Nanobody substitutions against a MerR family regulator from Rhodococcus

The binder covers a mostly helical, largely hydrophobic face of the target, along with an arginine on that face and part of the arginine-rich tail. The target is a MerR family transcriptional regulator from Rhodococcus, possibly a single domain of it, and the binder is a nanobody of 120 residues.

Target sequence: MRIGSLADAAGTTPRTVRHYHRLGLLGEPRRLSNGYREYTIDDVVRLMRIRWLADAGMPLGAIAAALDRSAPDGERRGRPI

Starting nanobody: QVQLQESGGGLVQAGGSLRLSCAASGSISRFYMLDWDRQAPGKQRELVATILRSGTTVYADSVKGRFTISRDNAKNTVYLQMNSLKPEDTAVYYCNAFRLSSGLELLDYWGQGTQVTVSS

Structure prediction before any mutation:
Amino acid sequence: MRIGSLADAAGTTPRTVRHYHRLGLLGEPRRLSNGYREYTIDDVVRLMRIRWLADAGMPLGAIAAALDRSAPDGERRGRPI
Amino acid sequence: QVQLQESGGGLVQAGGSLRLSCAASGSISRFYMLDWDRQAPGKQRELVATILRSGTTVYADSVKGRFTISRDNAKNTVYLQMNSLKPEDTAVYYCNAFRLSSGLELLDYWGQGTQVTVSS
């Protein structure tokens, strides 16, 4: 999906999405052969999570670390890997 | 602590339907986001569908139009209705939930998984 569709799905604007890219909160998406950004369901969900944590009062500098730590430790159950 | 338990998996013929359930041991109304993921043997886990507390749903392109995520907060249960099943839908399906603690700590919970096998 394109940046406009991503922003609409998450209830935000393309300017906010670009701001999060500049801050490193969103990873750079794959590019199509024509150079356009390709966003997926994973990007929508990450954007929704960023907005949720920011609205709850988490500093933007802490949000990326919190989301990237989501792969971790022994309190989670039954993940095959 | 909230525990998640998936059920409703099994063996089904291609073109068939299954409904997965994810029962929570506590209130799901506190969770911002509830997800279904799947992992096929030798493949990376992939996000299949998500439902927000608001009721907004998002689907992977591979399942859009065939799968429907829903929630019943009164029963503390999340559902995945899977129609028009294909052999490539064969995977272990996991439910996942996210909330924020009072200390602004992100908490995520995973179920043990339920096997779905689609035969041709």
């Amino acid at each position: 999906m394109r940046i406009g569709s991503l922003a609409d799905a998450a209830g935000t604007t393309p300017r906010t999405v670009r701001h999060y890219h500049r801050l490193g909160l969103l990873g750079e998406p794959r590019r199509l052969s024509n150079g356009y950004r390709e966003y997926t369901i994973d990007d929508v969900v990450r954007l929704m999570r960023i907005r949720w944590l920011a609205d709850a009062g988490m500093p933007l500098g802490a949000i990326a670390a919190a989301l990237d730590r989501s792969a971790p430790d022994g309190e989670r159950r039954g993940r095959p890997i | 602590q909230v525990q998640l338990q998936e059920s409703g998996g099994g063996l089904v013929q291609a073109g068939g339907s299954l409904r997965l359930s994810c029962a929570a041991s506590g209130s799901i109304s506190r969770f911002y986001m509830l997800d279904w993921d799947r992992q096929a043997p030798g493949k990376q886990r992939e996000l299949v569908a998500t439902i927000l507390r608001s009721g907004t749903t998002v689907y992977a392109d591979s399942v859009k139009g065939r799968f429907t995520i829903s929630r019943d907060n009164a029963k503390n249960t999340v559902y995945l209705q899977m129609n028009s099943l294909k052999p490539e839908d064969t995977a272990v399906y996991y439910c996942n939930a996210f909330r924020l603690s009072s200390g602004l700590e992100l908490l995520d919970y995973w179920g043990q998984g339920t096997q779905v096998t689609v035969s041709s």

Every structure and effect described here is computed by prediction, and none is measured. Numbering runs sequentially along each chain and follows no antibody scheme. Substitutions are always in the binder, and each mutant is made from and compared with the running best, initially the starting nanobody.

Mutant 1. Met33Tyr changes a CDR1 residue that lies against the target's Val45, Met48 and Arg49. Probably, the substitution leaves the binder holding the target less tightly. The mutant cannot be placed on the target with confidence, so its contacts are unknown. A flexible methionine may fit the helix surface in a way that a rigid ring with a polar tip cannot.

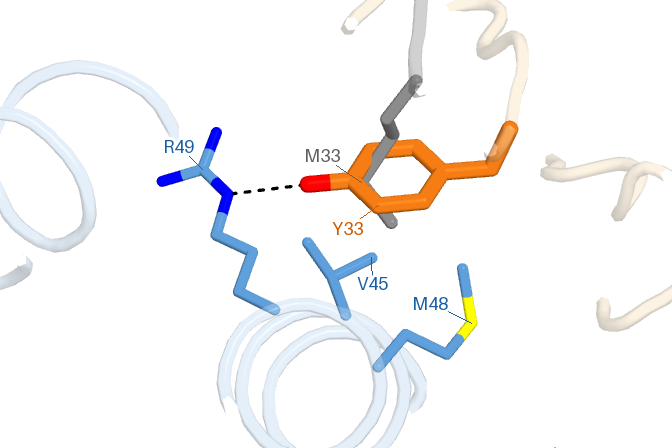
Met33Tyr beside the target's Val45, Met48 and Arg49, with the old side chain in gray, the new one in orange and target residues in blue. Throughout, dashed lines are the polar contacts of just the one model drawn; the discussion ignores those that don't recur across predictions.

Mutant 2. Leu100Trp enlarges a CDR3 residue that rests on the target's Trp52 and Leu53. Once it is in the sequence, affinity is expected to be lower. No reliable complex emerges. Both side chains are hydrophobic, which suggests that the indole's size or shape is the difficulty.

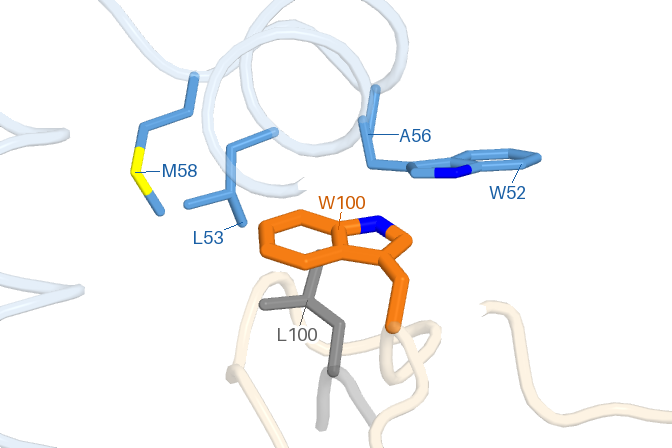
Leu100Trp with the target's Trp52, Leu53, Ala56 and Met58.

Mutant 3. Asp35Glu, Thr50Arg, Leu100Glu and Leu106Phe enter together. Asp35 forms a salt bridge with the target's Arg49, Thr50 touches its Val45, Leu100 its Trp52 and Leu53, and Leu106 its Trp52 and Leu67. The predicted change in binding is a large decrease, and the binding mode becomes uncertain. Placing charges against nonpolar surface is a plausible cause, though no single substitution can be blamed.

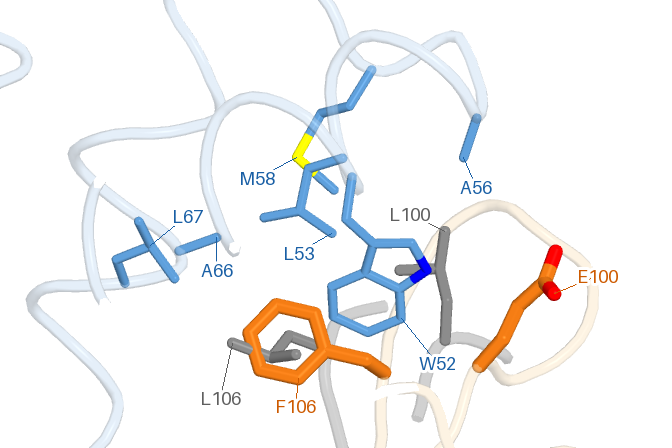
Leu106Phe and Leu100Glu laid onto the earlier design's pose, near the target's Trp52, Leu53, Ala66 and Leu67.

Mutant 4. Leu100Phe puts a smaller aromatic ring where leucine meets the target's Trp52 and Leu53. Against the target, this mutant is predicted to perform worse than the running best. Its position on the target is again unresolved. Taken with the tryptophan result, this suggests that the site suits a branched aliphatic side chain better than a flat ring.

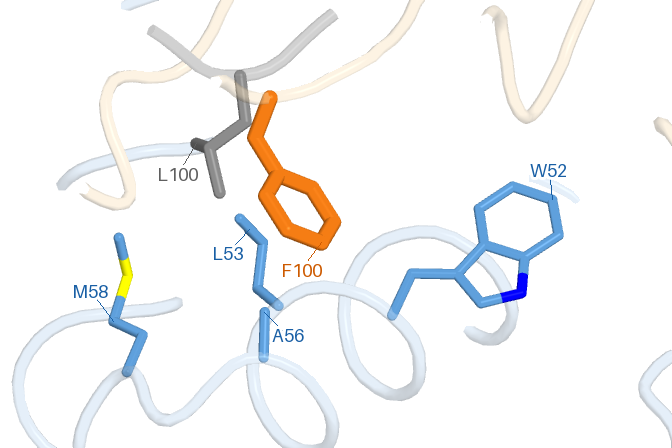
Leu100Phe with the target's Trp52, Leu53, Ala56 and Met58.

Mutant 5. Leu52Ile moves the branch point of a CDR2 side chain that contacts the target's Met48. Against the running best, it likely wins on predicted binding, and it is carried forward. Ile52 touches the same methionine, so the contacts do not explain the gain. Branching nearer the backbone may hold a similar volume in a better orientation.

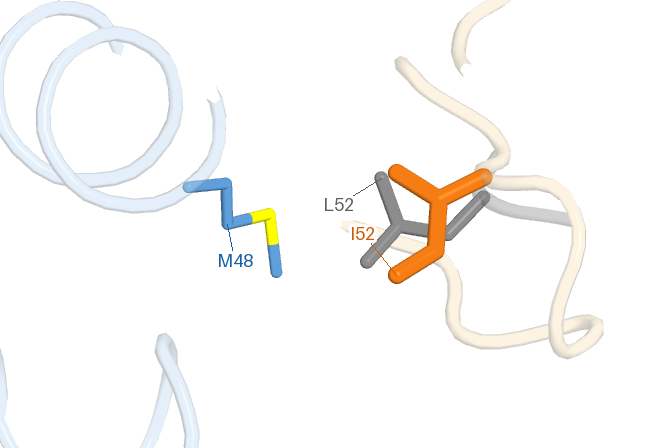
Leu52Ile beside the target's Met48.

Mutant 6. This mutant combines Tyr32Trp, Tyr59Phe, Phe98Leu and Leu100Gln. Tyr32, Phe98 and Leu100 all lean on the target's Trp52, with Phe98 also reaching its Arg49 and Leu100 its Leu53, while Tyr59 only grazes its Ile41. The set probably leaves the binder far less tightly bound in the prediction, which offers no dependable pose. Reshaping so much of the surface around the target's tryptophan may be responsible, but the individual effects cannot be separated.

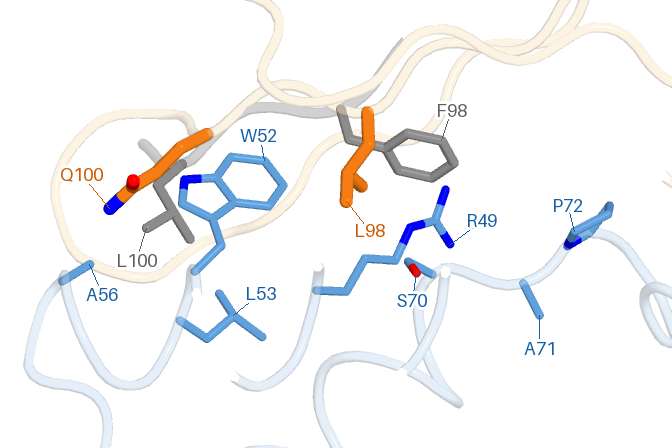
Phe98Leu and Leu100Gln near the target's Arg49, Trp52, Leu53 and Ala56.

Mutant 7. Tyr32Gly removes a CDR1 ring that lies against the target's Trp52. With it in the sequence, predicted affinity is lower. Gly32 hardly reaches the tryptophan, and the binder's Val58 loses the target's Met48, although Leu104 in CDR3 settles against the target's Ala56. In this background, the new contact apparently does not repay the lost packing.

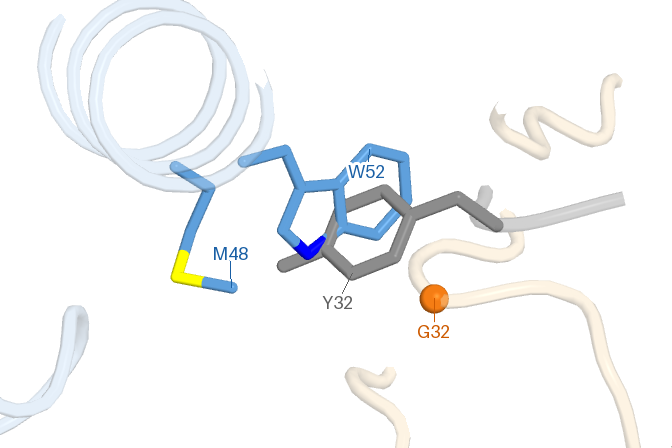
Tyr32Gly with the target's Met48 and Trp52.

Mutant 8. Leu104Val shortens a CDR3 residue that brushes the target's Ala56 and Met58. The computed change in binding is a decrease. Val104 keeps only a faint contact with the methionine. Reach may matter at this edge of the interface, although such light contacts are thin evidence for a mechanism.

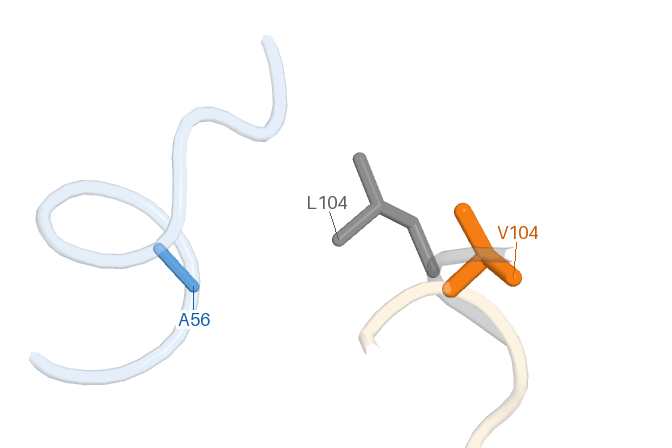
Leu104Val beside the target's Ala56.

Mutant 9. Val58Trp alters a CDR2 residue seated among the target's Ile41, Val44 and Met48. The mutant is predicted to perform far worse than the running best, and it finds no convincing position on the target. Valine already supplies hydrophobic contact along these helical turns, and an indole probably needs more room than they leave.

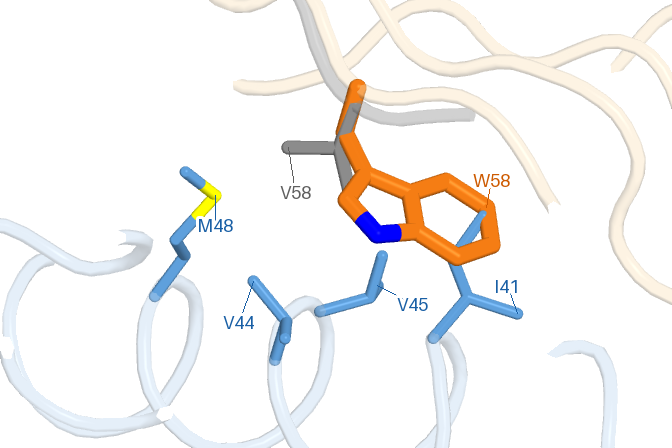
Val58Trp laid onto the earlier design's pose, with the target's Ile41, Val44, Val45 and Met48.

Mutant 10. Phe98Gln exchanges a ring for an amide at a CDR3 position touching the target's Arg49 and Trp52. It likely beats the running best on predicted binding and is kept. Gln98 stays against the tryptophan and forms a hydrogen bond to the arginine, while the binder's Asp37 gains a salt bridge with the target's Arg77. Glutamine seems well matched to this mixed site, since its methylenes can lie against a ring while its amide oxygen can accept a hydrogen bond.

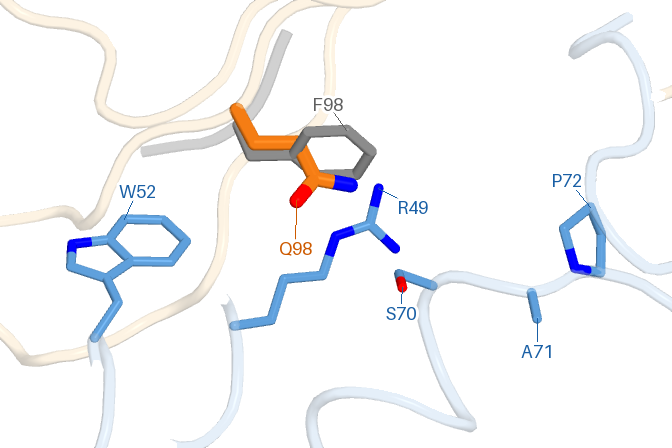
Phe98Gln near the target's Arg49, Trp52 and Ser70.

Mutant 11. Tyr59Phe removes the hydroxyl from a CDR2 residue that only skims the target's Ile41. Probably, the binder holds the target about as tightly as before, and the running best stands. Phe59 makes the same marginal contact, and the binder's Leu106 picks up the target's Ser70. The hydroxyl appears to contribute little.

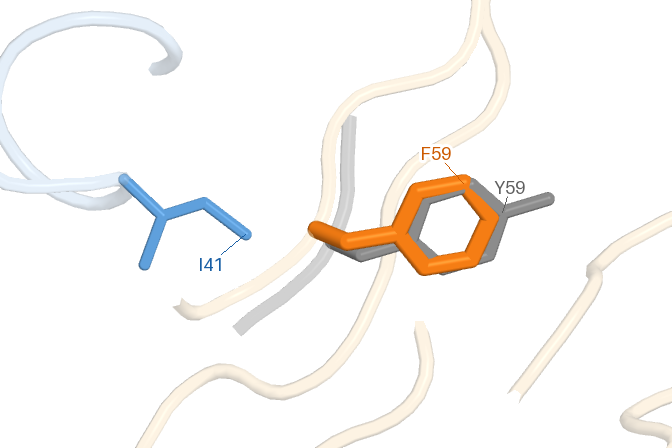
Tyr59Phe beside the target's Ile41.

Mutant 12. Met33Tyr, Asn96Tyr, Gln98Val and Leu100Tyr are made together. Met33 covers the target's Val45, Met48 and Arg49, and Leu100 its Trp52 and Leu53. Asn96 hydrogen bonds to the target's Arg77, and Gln98 does so to its Arg49 while touching its Trp52. With this set in place, affinity is expected to be much lower, and the predicted pose is unreliable. The mutant removes hydrogen-bonding amides and adds rings at positions 33 and 100, where rings have already scored poorly, so several causes are possible.

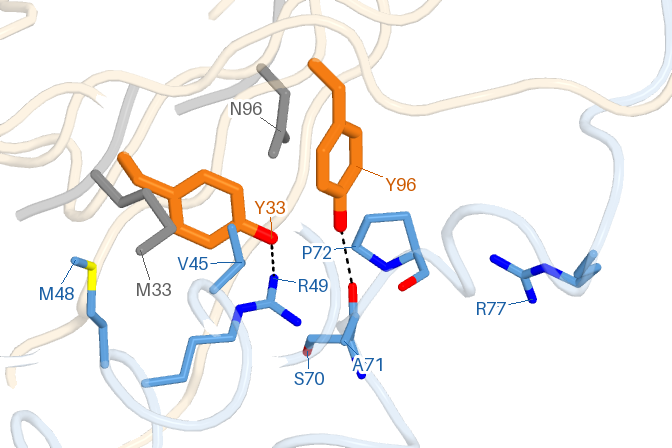
Met33Tyr and Asn96Tyr near the target's Val45, Met48, Arg49 and Arg77.

Mutant 13. Tyr32Gly returns, now alongside Gln98, in a design where the tyrosine touches both Met48 and Trp52 of the target. The predicted change in binding is a decrease. Gly32 is almost clear of the tryptophan, which the binder's Met33 now contacts. That neighbor seems to compensate only in part for the missing ring.

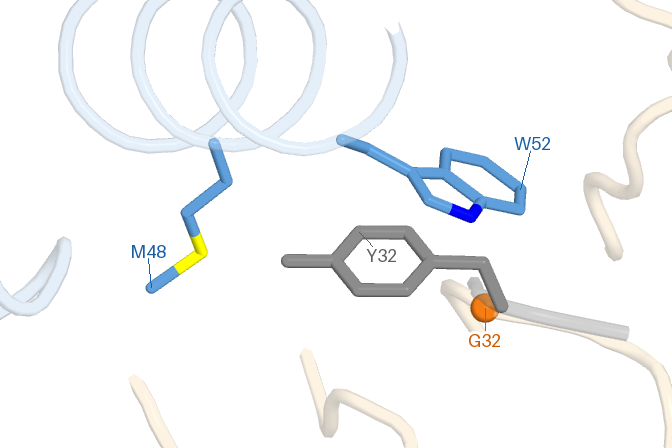
Tyr32Gly with the target's Met48 and Trp52.

Mutant 14. Ile52Trp puts a large ring at the CDR2 position facing the target's Met48. In the prediction, this mutant performs far worse than the running best. The new tryptophan reaches the target's Met48 and Arg49, but the whole binder shifts. Its Met33 and Val58 both lose the target's Met48, and its Asp37 loses the salt bridge to the target's Arg77. The ring appears to make room for itself at the expense of the surrounding interface.

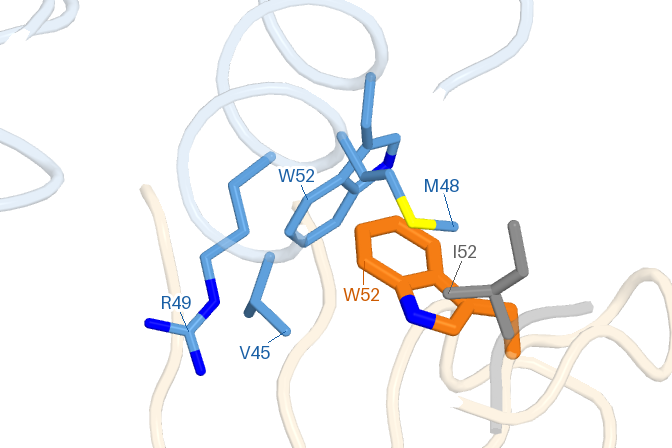
Ile52Trp in the binder with the target's Val45, Met48, Arg49 and Trp52.

Mutant 15. Leu104Met changes the CDR3 residue that now rests on the target's Ala56. It likely ties with the running best on predicted binding and is not kept. Met104 lies against the target's Gly57 and Met58 instead. One peripheral contact seems to replace another, consistent with a position that accepts leucine or a longer chain more readily than valine.

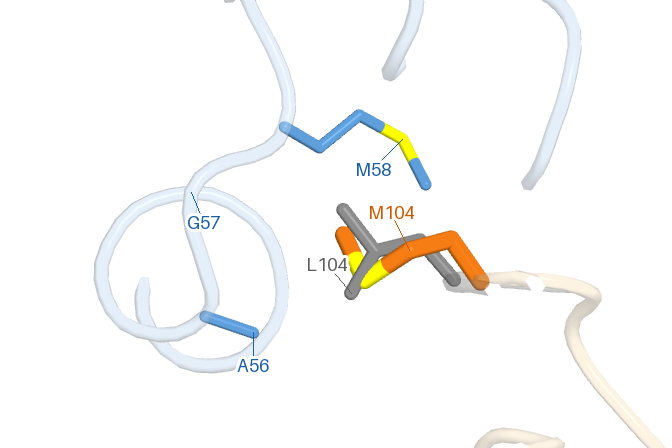
Leu104Met with the target's Ala56, Gly57 and Met58.

Mutant 16. Tyr32Arg, Thr50Phe, Ile52Tyr and Val58Met arrive together. Tyr32 touches the target's Met48 and Trp52, Thr50 its Val45, Ile52 its Met48, and Val58 its Ile41, Val44 and Met48. The combination is predicted to leave the binder less tightly bound. Phe50 spreads over the target's Ile41, Val44, Val45 and Met48, and the binder's new Met58 reaches the target's Met1, Ile41 and Val44. Arg32 keeps the target's Trp52 and Tyr52 its Met48, but the pose moves and Met33 parts from the target's Arg49. The added CDR2 bulk may displace the binder, though no substitution is isolated.

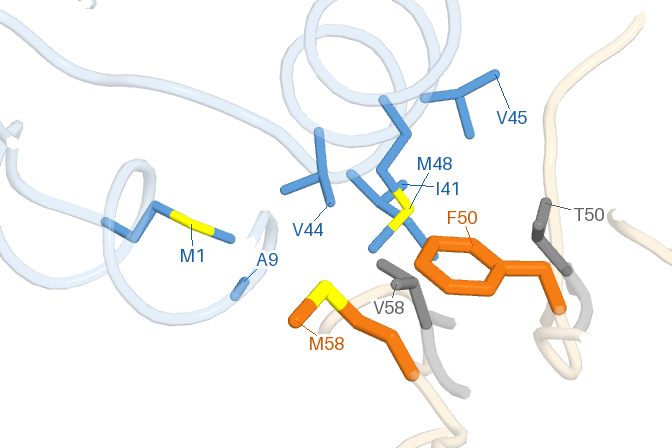
Val58Met and Thr50Phe near the target's Met1, Ile41, Val44, Val45 and Met48.

Mutant 17. Thr50Val swaps a hydroxyl for a methyl group in the CDR2 residue facing the target's Val45. Once it is in the sequence, predicted affinity is higher, and the mutant becomes the running best. Val50 keeps that contact, Tyr32 gains a hydrogen bond to the backbone of the target's Met48, and Leu106 meets the target's Ser70. Valine probably helps by removing a polar group from a hydrophobic contact with almost no change in shape.

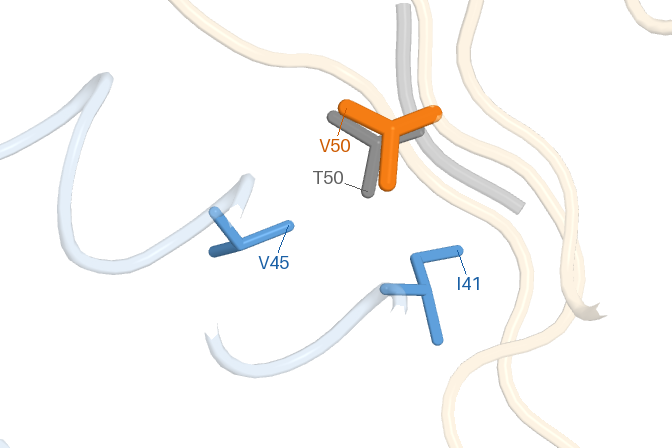
Thr50Val with the target's Ile41 and Val45.

Mutant 18. Arg99Gly strips the side chain from a CDR3 residue in only glancing contact with the target's Trp52. The computed binding is essentially unchanged, so Arg99 stays. Gly99 is just as marginal, suggesting that neither the arginine's length nor its charge does much at the interface.

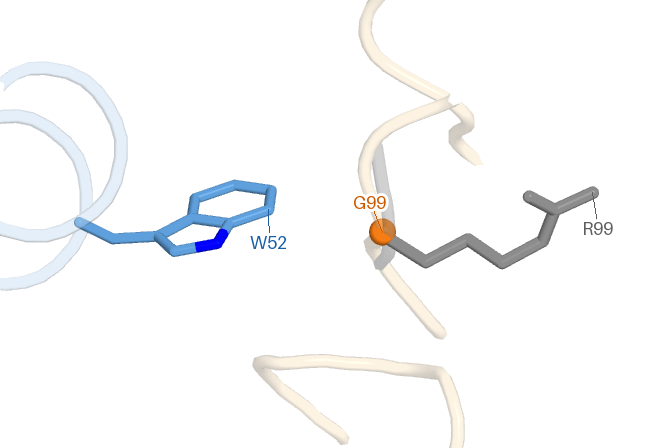
Arg99Gly beside the target's Trp52.

Mutant 19. This mutant carries Arg30Ser, Tyr32Gly, Tyr59Phe and Gly103Ser. Arg30 and Gly103 have no steady contact with the target, and Tyr59 grazes its Ile41. Tyr32 lies against the target's Met48 and Trp52 and hydrogen bonds to that methionine's backbone. The mutant is predicted to perform better than the running best, and the whole set is kept. Neither serine settles on the target, and Gly32 and Phe59 touch it only lightly. Elsewhere, Met33 gains the target's Trp52, Thr56 its Ala9 and Leu104 its Met58, while Met33 loses its Arg49, Val50 its Val45 and Val58 its Met48. These exchanges do not clearly explain the gain. Since Tyr32Gly alone lowered predicted binding in earlier backgrounds and Tyr59Phe alone was neutral, the credit belongs to the combination in this background.

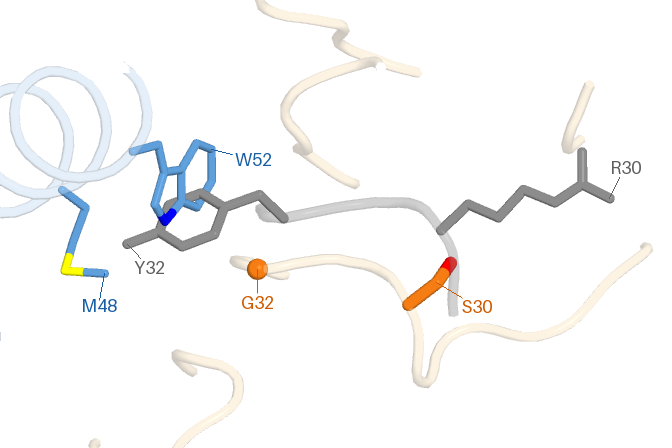
Tyr32Gly and Arg30Ser with the target's Met48 and Trp52.

Mutant 19 is the best design overall, with a confidently modelled interface and far better predicted binding than the start. It carries Arg30Ser, Tyr32Gly, Thr50Val, Leu52Ile, Tyr59Phe, Phe98Gln and Gly103Ser.

Final nanobody: QVQLQESGGGLVQAGGSLRLSCAASGSISSFGMLDWDRQAPGKQRELVAVIIRSGTTVFADSVKGRFTISRDNAKNTVYLQMNSLKPEDTAVYYCNAQRLSSSLELLDYWGQGTQVTVSS

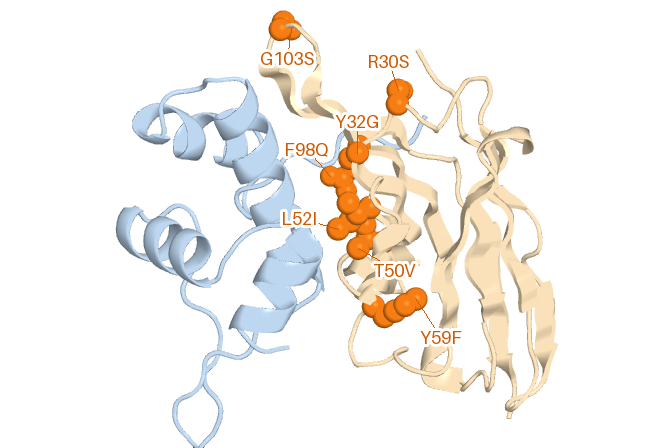
The final complex, with the target in pale blue, the binder in pale orange and the side chains that differ from the start as orange spheres.

The predictions favor aliphatic side chains along the target's helix from Ile41 to Leu53. In the final design, framework Leu47 covers the target's Ile41, Asp42 and Val45, and the compact, branched Val50, Ile52 and Val58 of CDR2 share its Ile41, Val44 and Met48. The binder's flexible Met33 spans the target's Val45, Met48 and Trp52. In CDR3, Leu100 and Leu106 cover the target's Trp52 and Leu53, with Leu106 extending to its Arg49 and Leu67. Position 104 does best with leucine or methionine, both able to reach the target's Met58.

At the target's Arg49, the predictions favor polar partners: Gln98 provides a hydrogen bond and, in the final pose, Asp108 a salt bridge. Framework Trp110 rests against the target's Arg79, while the binder's Asp61 sits near the like-charged Glu38 of the target, a possible repulsion that remains untested. Positions 59 and 99 appear tolerant, whereas glycine at 32 is favored only within the final combination.

Above all, the predictions argue against aromatic bulk at binder positions 33, 52, 58 and 100. Charged or polar replacements for Leu100, and arginine at 50, also look unpromising, although they appear only in combined mutants. The modelled target prefers closely fitting aliphatic groups over its hydrophobic face, with polar groups placed where they can meet an arginine.